# Side-chain replacements in a minibinder against a DUF2141 protein

The target is a DUF2141 domain-containing protein from Marispirochaeta aestuarii.

Target sequence: MVNFSYMQSQEKTGFFFLLVLLCFPVLRMEAEKLYTVTGSITSSRPGTVYLQIVDEAGFNEEETGFFRGAIIEISSPDESPGLFTLENIPPGTYGIRSFLDTNGNGKIDFSLRGIEPWGTYRPVRPFMRGPRFREIAFFLDGNLEDIEVILK

Starting binder: MEEVKELIKKLTSEQRKKFLKALMKEAEENGKASEEIIEIMIELVEKDGTKEDRRAVYWARNYYNYYNQ

Here is the predicted structure of the unmutated complex.
Amino acid sequence: MVNFSYMQSQEKTGFFFLLVLLCFPVLRMEAEKLYTVTGSITSSRPGTVYLQIVDEAGFNEEETGFFRGAIIEISSPDESPGLFTLENIPPGTYGIRSFLDTNGNGKIDFSLRGIEPWGTYRPVRPFMRGPRFREIAFFLDGNLEDIEVILK
Amino acid sequence: MEEVKELIKKLTSEQRKKFLKALMKEAEENGKASEEIIEIMIELVEKDGTKEDRRAVYWARNYYNYYNQ
Repeated sequence: MVNFSYMQSQEKTGFFFLLVLLCFPVLRMEAEKLYTVTGSITSSRPGTVYLQIVDEAGFNEEETGFFRGAIIEISSPDESPGLFTLENIPPGTYGIRSFLDTNGNGKIDFSLRGIEPWGTYRPVRPFMRGPRFREIAFFLDGNLEDIEVILK
Repeated sequence: MEEVKELIKKLTSEQRKKFLKALMKEAEENGKASEEIIEIMIELVEKDGTKEDRRAVYWARNYYNYYNQ
């Protein structure tokens, strides 16, 4: 026969696990909600567009940063914009930036002799500097549809 | 413009750096620069600019292009 002290210990251990599970629901990792961002890219020129969604660390090119990219081919910019979809984005604070790859190397080109159109969602055009993350930042807490990114 | 580019080639490196700094300061104070001033800054910065100067001139050109196509 299990003595009262031993039975209380076993019951308290099992009961304690139940209470902890019931009393600390915040400790359970909630099912991750993942969102989709869709939109269009308006460009004055045809070509290959690189677009990315990043958090602040990713914007600053830190190893811990979040990054998702899309590559969009625009063949007839006067007739239709490029379309993009970014899937499986967790809730968070992000920026979206994009550029037209004018030399085919897949990287933004800071060449002074070329023209690489670029743009951000939450558009900004600072003089003599690039955008800051806080200037383009938005909080994603649901699907974001039909945004427009203008490359100029 | 070709005459200005030839004159810039005749400056010393230190003269080009001083000229670039003056033009960038003026442009920053005005919050804009003409196409001609941007072209002069490009010429100067390619020869004697820092990486930071190149980036600033790059953005100035993009700003001009955005508003003037």

Every structure and outcome here was predicted by computer, and none was measured in an assay.

## K5R

The first candidate, K5R, left predicted binding about level with the starting design, which remained the reference. K5, in the binder's first helix, had sat close to the like-charged target residue R113. Arginine kept the positive charge but made no steady contact with the target, and binder I42 also lost touch with R113. Neither change seemed to matter much.

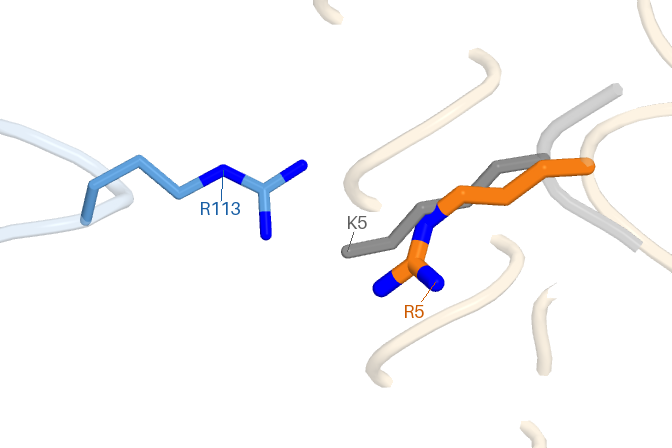
K5R near target R113, with the old side chain in gray, the new one in orange and the target in blue. Dashes in these pictures mark polar contacts in a single prediction; a bond that most other predictions lack is treated as absent in the text.

## K32V

Replacing K32 with valine made no real difference to the prediction and was not kept. This binder loop position only grazed target F127 with either side chain, so the new hydrophobic group probably had little to bury itself against. Elsewhere, binder K5 moved away from target R113, and binder I42 let go of target L112 and R113.

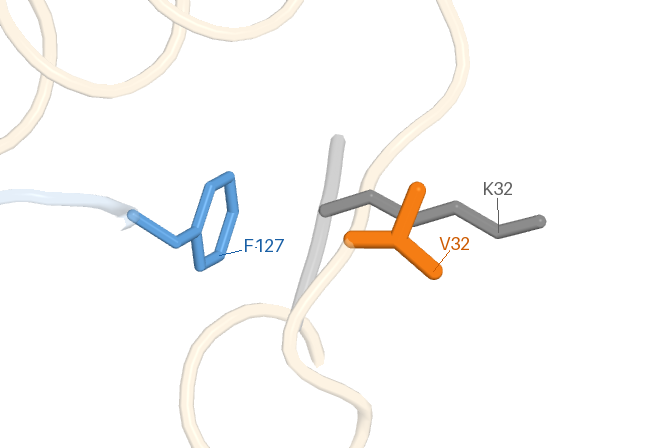
K32V shown with target F127.

## Y66Q

The Y66Q candidate was a poorer predicted binder than the reference. Y66, on the binder's fourth helix, had rested against target R125 and K152 and formed a backbone hydrogen bond to K152. With glutamine, the binder could not be placed confidently. A flat aromatic ring suits the long side chains of arginine and lysine, and a flexible amide was presumably a weak substitute.

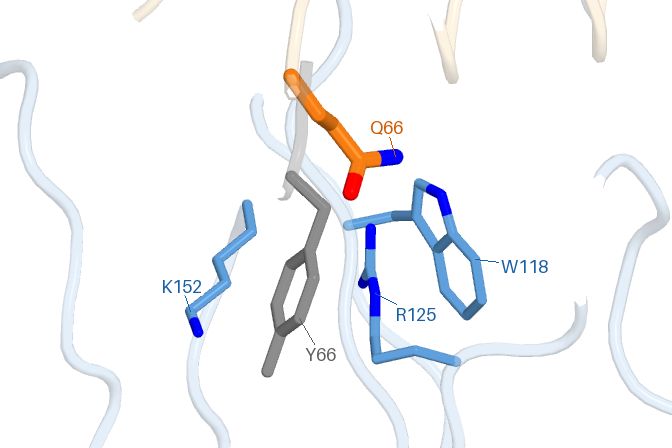
Y66Q with target W118, R125 and K152.

## I42M

I42M came out far behind in the prediction. In the reference, this isoleucine on the binder's third helix lay against target L112 and R113, whereas the methionine candidate had no reliable docked position. Methionine is also hydrophobic, so the branched shape of isoleucine may have been what counted.

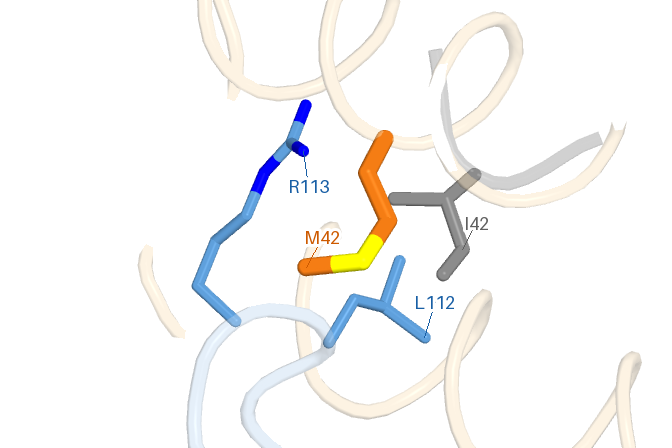
I42M laid onto the earlier design's pose, beside target L112 and R113.

## V45L, W59Q and N65Y

Together, V45L, W59Q and N65Y were predicted to diminish binding sharply. Binder V45 had only brushed target L112, and binder N65 had only brushed target I115. W59, however, reached from the fourth helix to target F110, W118 and the loop from M128 to P131. No convincing complex emerged for the candidate. Losing tryptophan's broad ring was the likeliest cause, though the other replacements could have contributed.

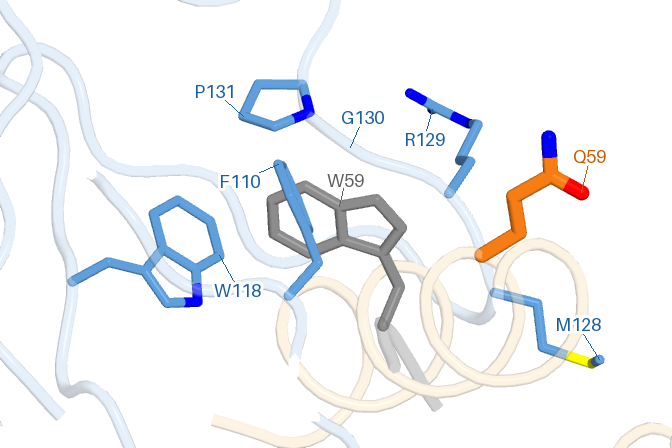
W59Q laid onto the earlier design's pose, among target F110, W118, M128, R129, G130 and P131.

## N62D

N62D came out far ahead in the prediction and became the reference. The asparagine, on the fourth helix, had simply leaned on target W118. Aspartate accepted a hydrogen bond from W118, formed a salt bridge with target R125 and touched target I115. The two side chains are almost the same size, so the gain plausibly came from placing a negative charge between a hydrogen-bond donor and a positive partner.

Nearby, binder Y58 picked up target L112 and binder W59 picked up I115. Binder K5 no longer sat near target R113, and binder I42 lost its contacts with L112 and R113.

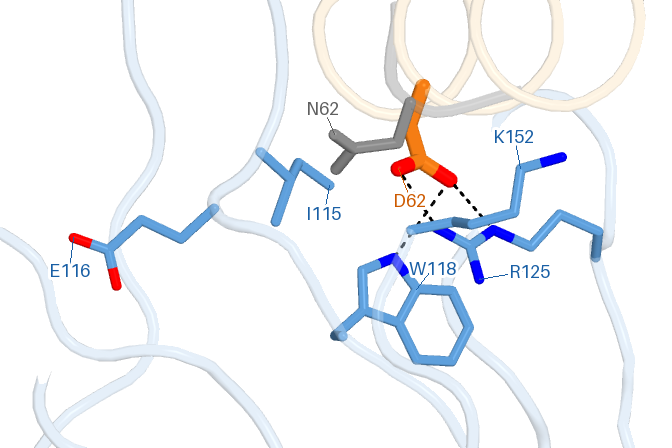
N62D with target I115, E116, W118, R125 and K152.

## Y58I and R61K

Pairing Y58I with R61K gave a better predicted binder, and both were carried forward. On the fourth helix, I58 kept the tyrosine's contacts with target F110, S111 and L112 and added I115. K61 gave up the arginine's hydrogen bond to the backbone of target R113, but stayed against that residue and reached target G114.

Binder I42, V45 and R54 also settled onto L112. A snugger fit around this largely hydrophobic loop may have outweighed the lost hydrogen bond, although neither replacement was tested alone.

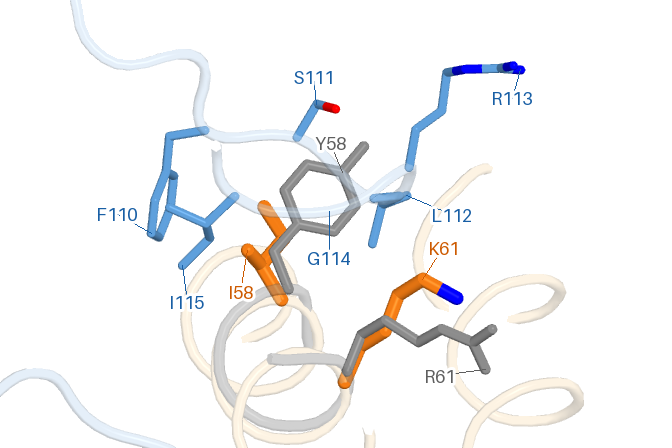
Y58I and R61K with target F110, S111, L112, R113, G114 and I115.

## A56W, D62I and Y63V

The candidate with A56W, D62I and Y63V fell far behind the reference in the prediction. Along the fourth helix, A56 had touched target M128, D62 had bonded to target W118 and R125, and Y63 had covered target R125, P126 and F127. The new complex was too uncertain to interpret. Isoleucine cannot make aspartate's polar interactions, tryptophan may have crowded M128, and valine has less reach than tyrosine, so any of them could have hurt.

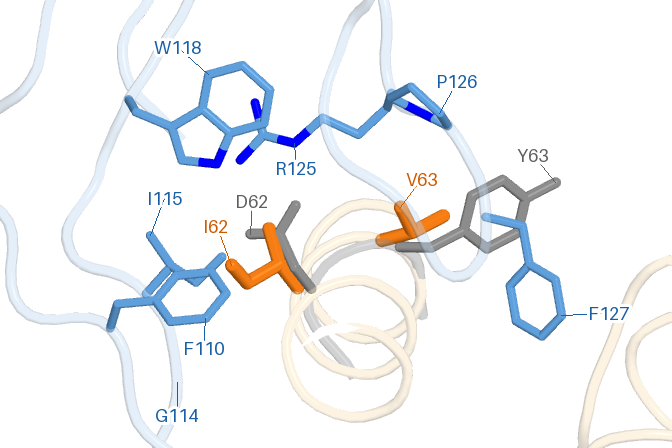
D62I and Y63V laid onto the earlier design's pose, with target F110, G114, I115, W118, R125, P126 and F127.

## A27K and W59E

A27K with W59E made a much poorer predicted binder. A27, in the second helix, had sat against target F127, while W59 spanned target F110, I115, W118 and M128 through P131. The candidate found no dependable pose. Both replacements put a charge where a nonpolar side chain had met the target, which was probably costly, but their effects could not be separated.

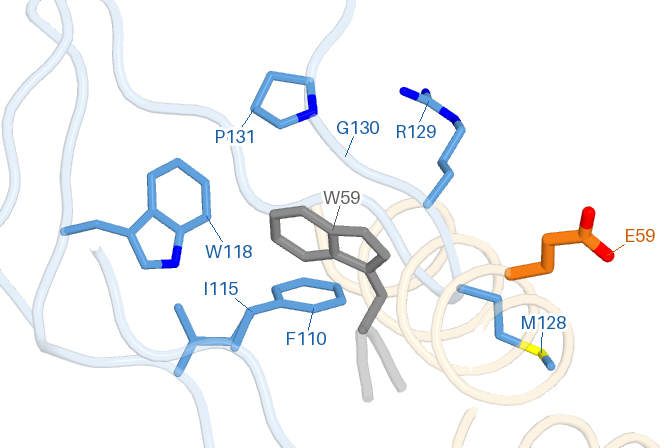
W59E laid onto the earlier design's pose, among target F110, I115, W118, M128, R129, G130 and P131.

## A33P and Y67L

Combining A33P and Y67L was predicted to diminish binding, so the reference stood. Proline in the binder loop pressed on target F127, which alanine had only skimmed, while L67 lost the tyrosine's faint contact with target R125. Binder K32 and I38 also met F127, and binder N65 gained a hydrogen bond to the backbone of target R113.

In exchange, binder E28 lost target M128, K61 lost target G114, and Y63 lost target P126. These mixed changes did not clearly explain the decline.

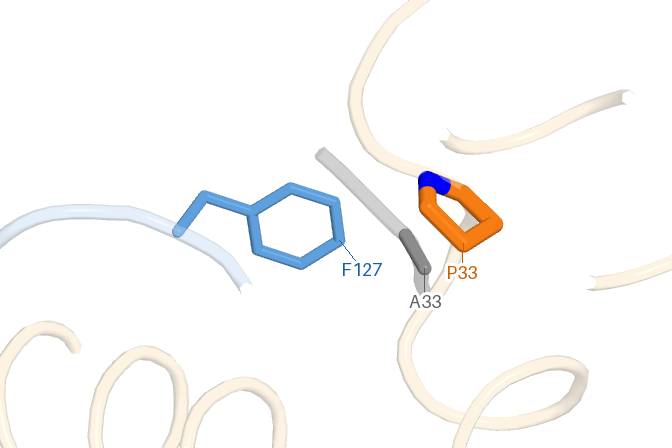
A33P shown with target F127.

## E28R, D48A and Y63H

E28R, D48A and Y63H were jointly predicted to boost binding, and this candidate became the reference. R28, in the second helix, lay against target M128 just as glutamate had. Loop position 48 had no steady target contact before or after. H63 kept a ring against target P126 and F127 but no longer touched target R125, and binder K61 gained target L112.

The contacts offered no obvious explanation, and no single replacement could be credited. The combination did make the binder less negative, but any benefit from that was conjecture.

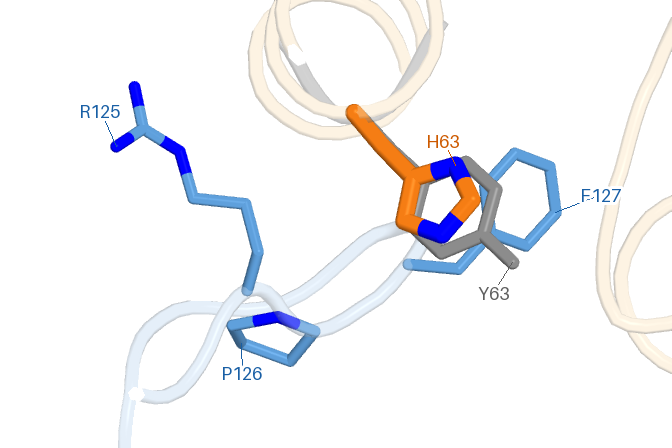
Y63H with target R125, P126 and F127.

## A56M, A60K and D62S

With A56M, A60K and D62S, the design came out far behind in the prediction. The two fourth-helix alanines had fitted against target M128 and F127 respectively, and the candidate could not be docked with confidence. Longer side chains may not have had room there. Serine also lacks the charge that D62 had used to pair with target R125, so crowding and a lost salt bridge were both possible causes.

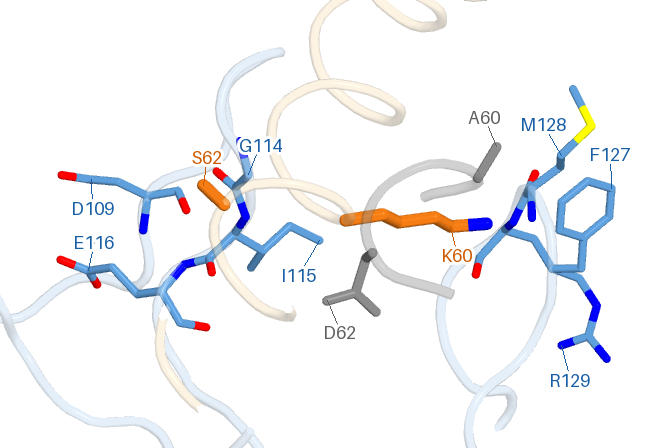
A60K and D62S laid onto the earlier design's pose, with target D109, G114, I115, E116, F127, M128 and R129.

## R28M and W59E

Predicted binding dropped steeply with R28M and W59E. The binder shifted on the target: M28 lost the arginine's contact with target M128, and E59 held none of the tryptophan's partners. Binder A33 also left target F127, while V45 and V57 left target L112. Every candidate lacking W59 had fared badly, which pointed to the tryptophan as an anchor, although it was never replaced on its own.

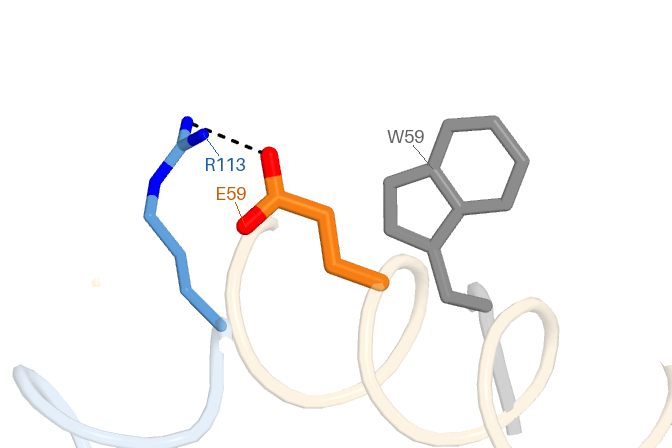
W59E with target R113, with the old binder laid onto the new pose.

## I42N

The I42N candidate was a far poorer predicted binder. Binder I42 had rested on target L112, and with asparagine no trustworthy pose was found. A polar amide is a poor partner for leucine, but the earlier result with methionine suggested that polarity was not the whole explanation.

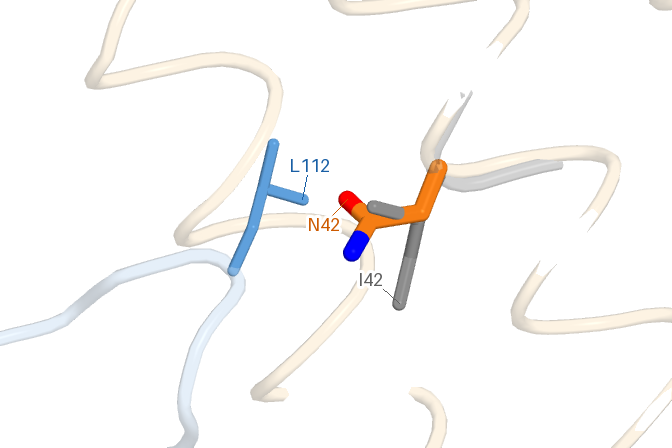
I42N laid onto the earlier design's pose, beside target L112.

## A33K

A33K was predicted to diminish binding greatly. In the current reference, this loop alanine sat against target F127. Lysine made no lasting target contact, the binder shifted, and binder K61 lost target L112 and R113. Together with the proline candidate, this hinted that the loop was best suited by a small side chain with an ordinary backbone.

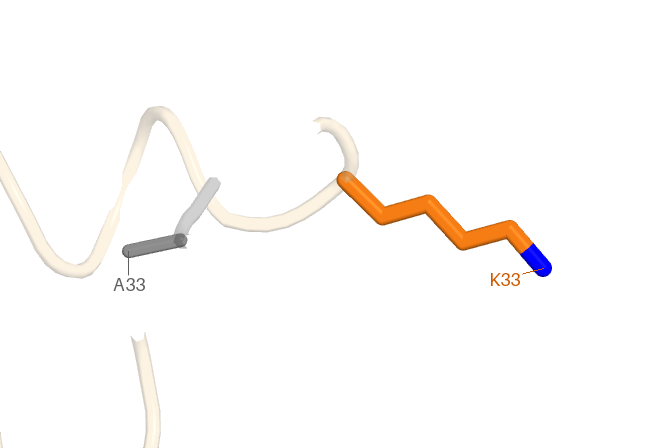
A33K, with the old binder laid onto the new pose and no target residue close enough to draw.

## I42V

I42V landed far behind the reference in the prediction. Valine is only one carbon short of the isoleucine that touched target L112, yet the candidate had no confident placement. Methionine, asparagine and valine had now each done badly, even though I42's target contacts had vanished in earlier candidates without harm. Those contacts therefore did not account for its importance. Its exact shape may have helped hold the binder's own helices in place.

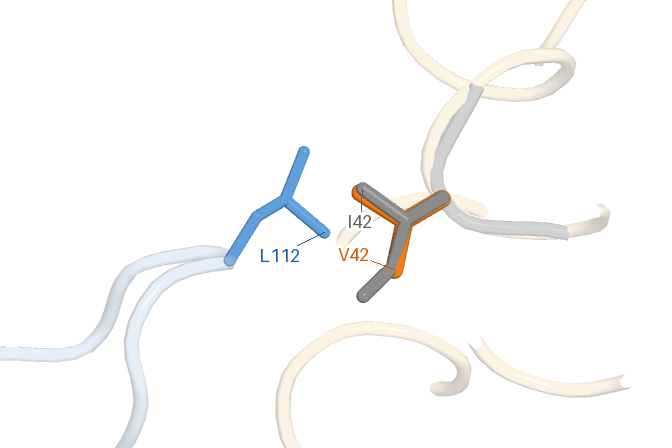
I42V laid onto the earlier design's pose, beside target L112.

## The final design

The best design overall carried E28R, D48A, Y58I, R61K, D62 in place of N62, and Y63H. It was a far better predicted binder than the start, with a confidently modelled interface.

Final binder: MEEVKELIKKLTSEQRKKFLKALMKEARENGKASEEIIEIMIELVEKAGTKEDRRAVIWAKDHYNYYNQ

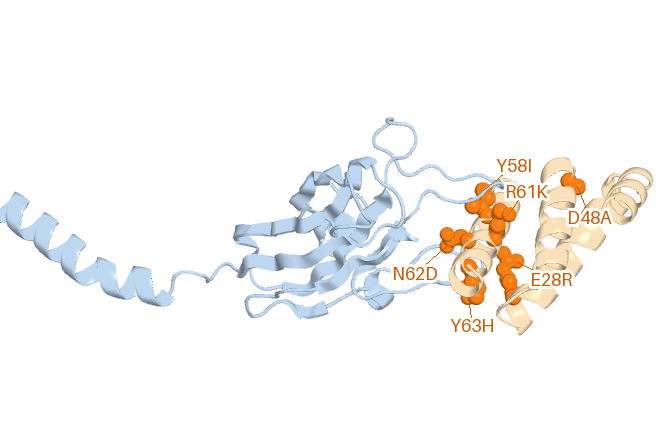
The whole final complex, with the target in pale blue, the binder in pale orange and the side chains that differ from the start as orange spheres.

## What this target wants

The predictions favor a binder whose fourth helix carries most of the interface, engaging the target's F110–I115 and R125–P131 loops. They favor tryptophan at binder position 59 for broad nonpolar contact, and aspartate at 62 to pair with target W118 and R125. That aspartate was the only replacement to bring a predicted gain on its own. Tyrosine at 66 suited target R125 and K152, while I58, K61 and H63 were favored as parts of combinations.

Around target L112, the predictions favor hydrophobic support from binder V45, V57 and I58, with isoleucine specifically at 42. Facing target F127 and M128, they favor keeping the small alanines at binder positions 27, 33, 56 and 60, though only 33 was tested alone. They argue against polar substitutes for W59, removing the charge at 62, enlarging those alanines, and even conservative replacements of I42.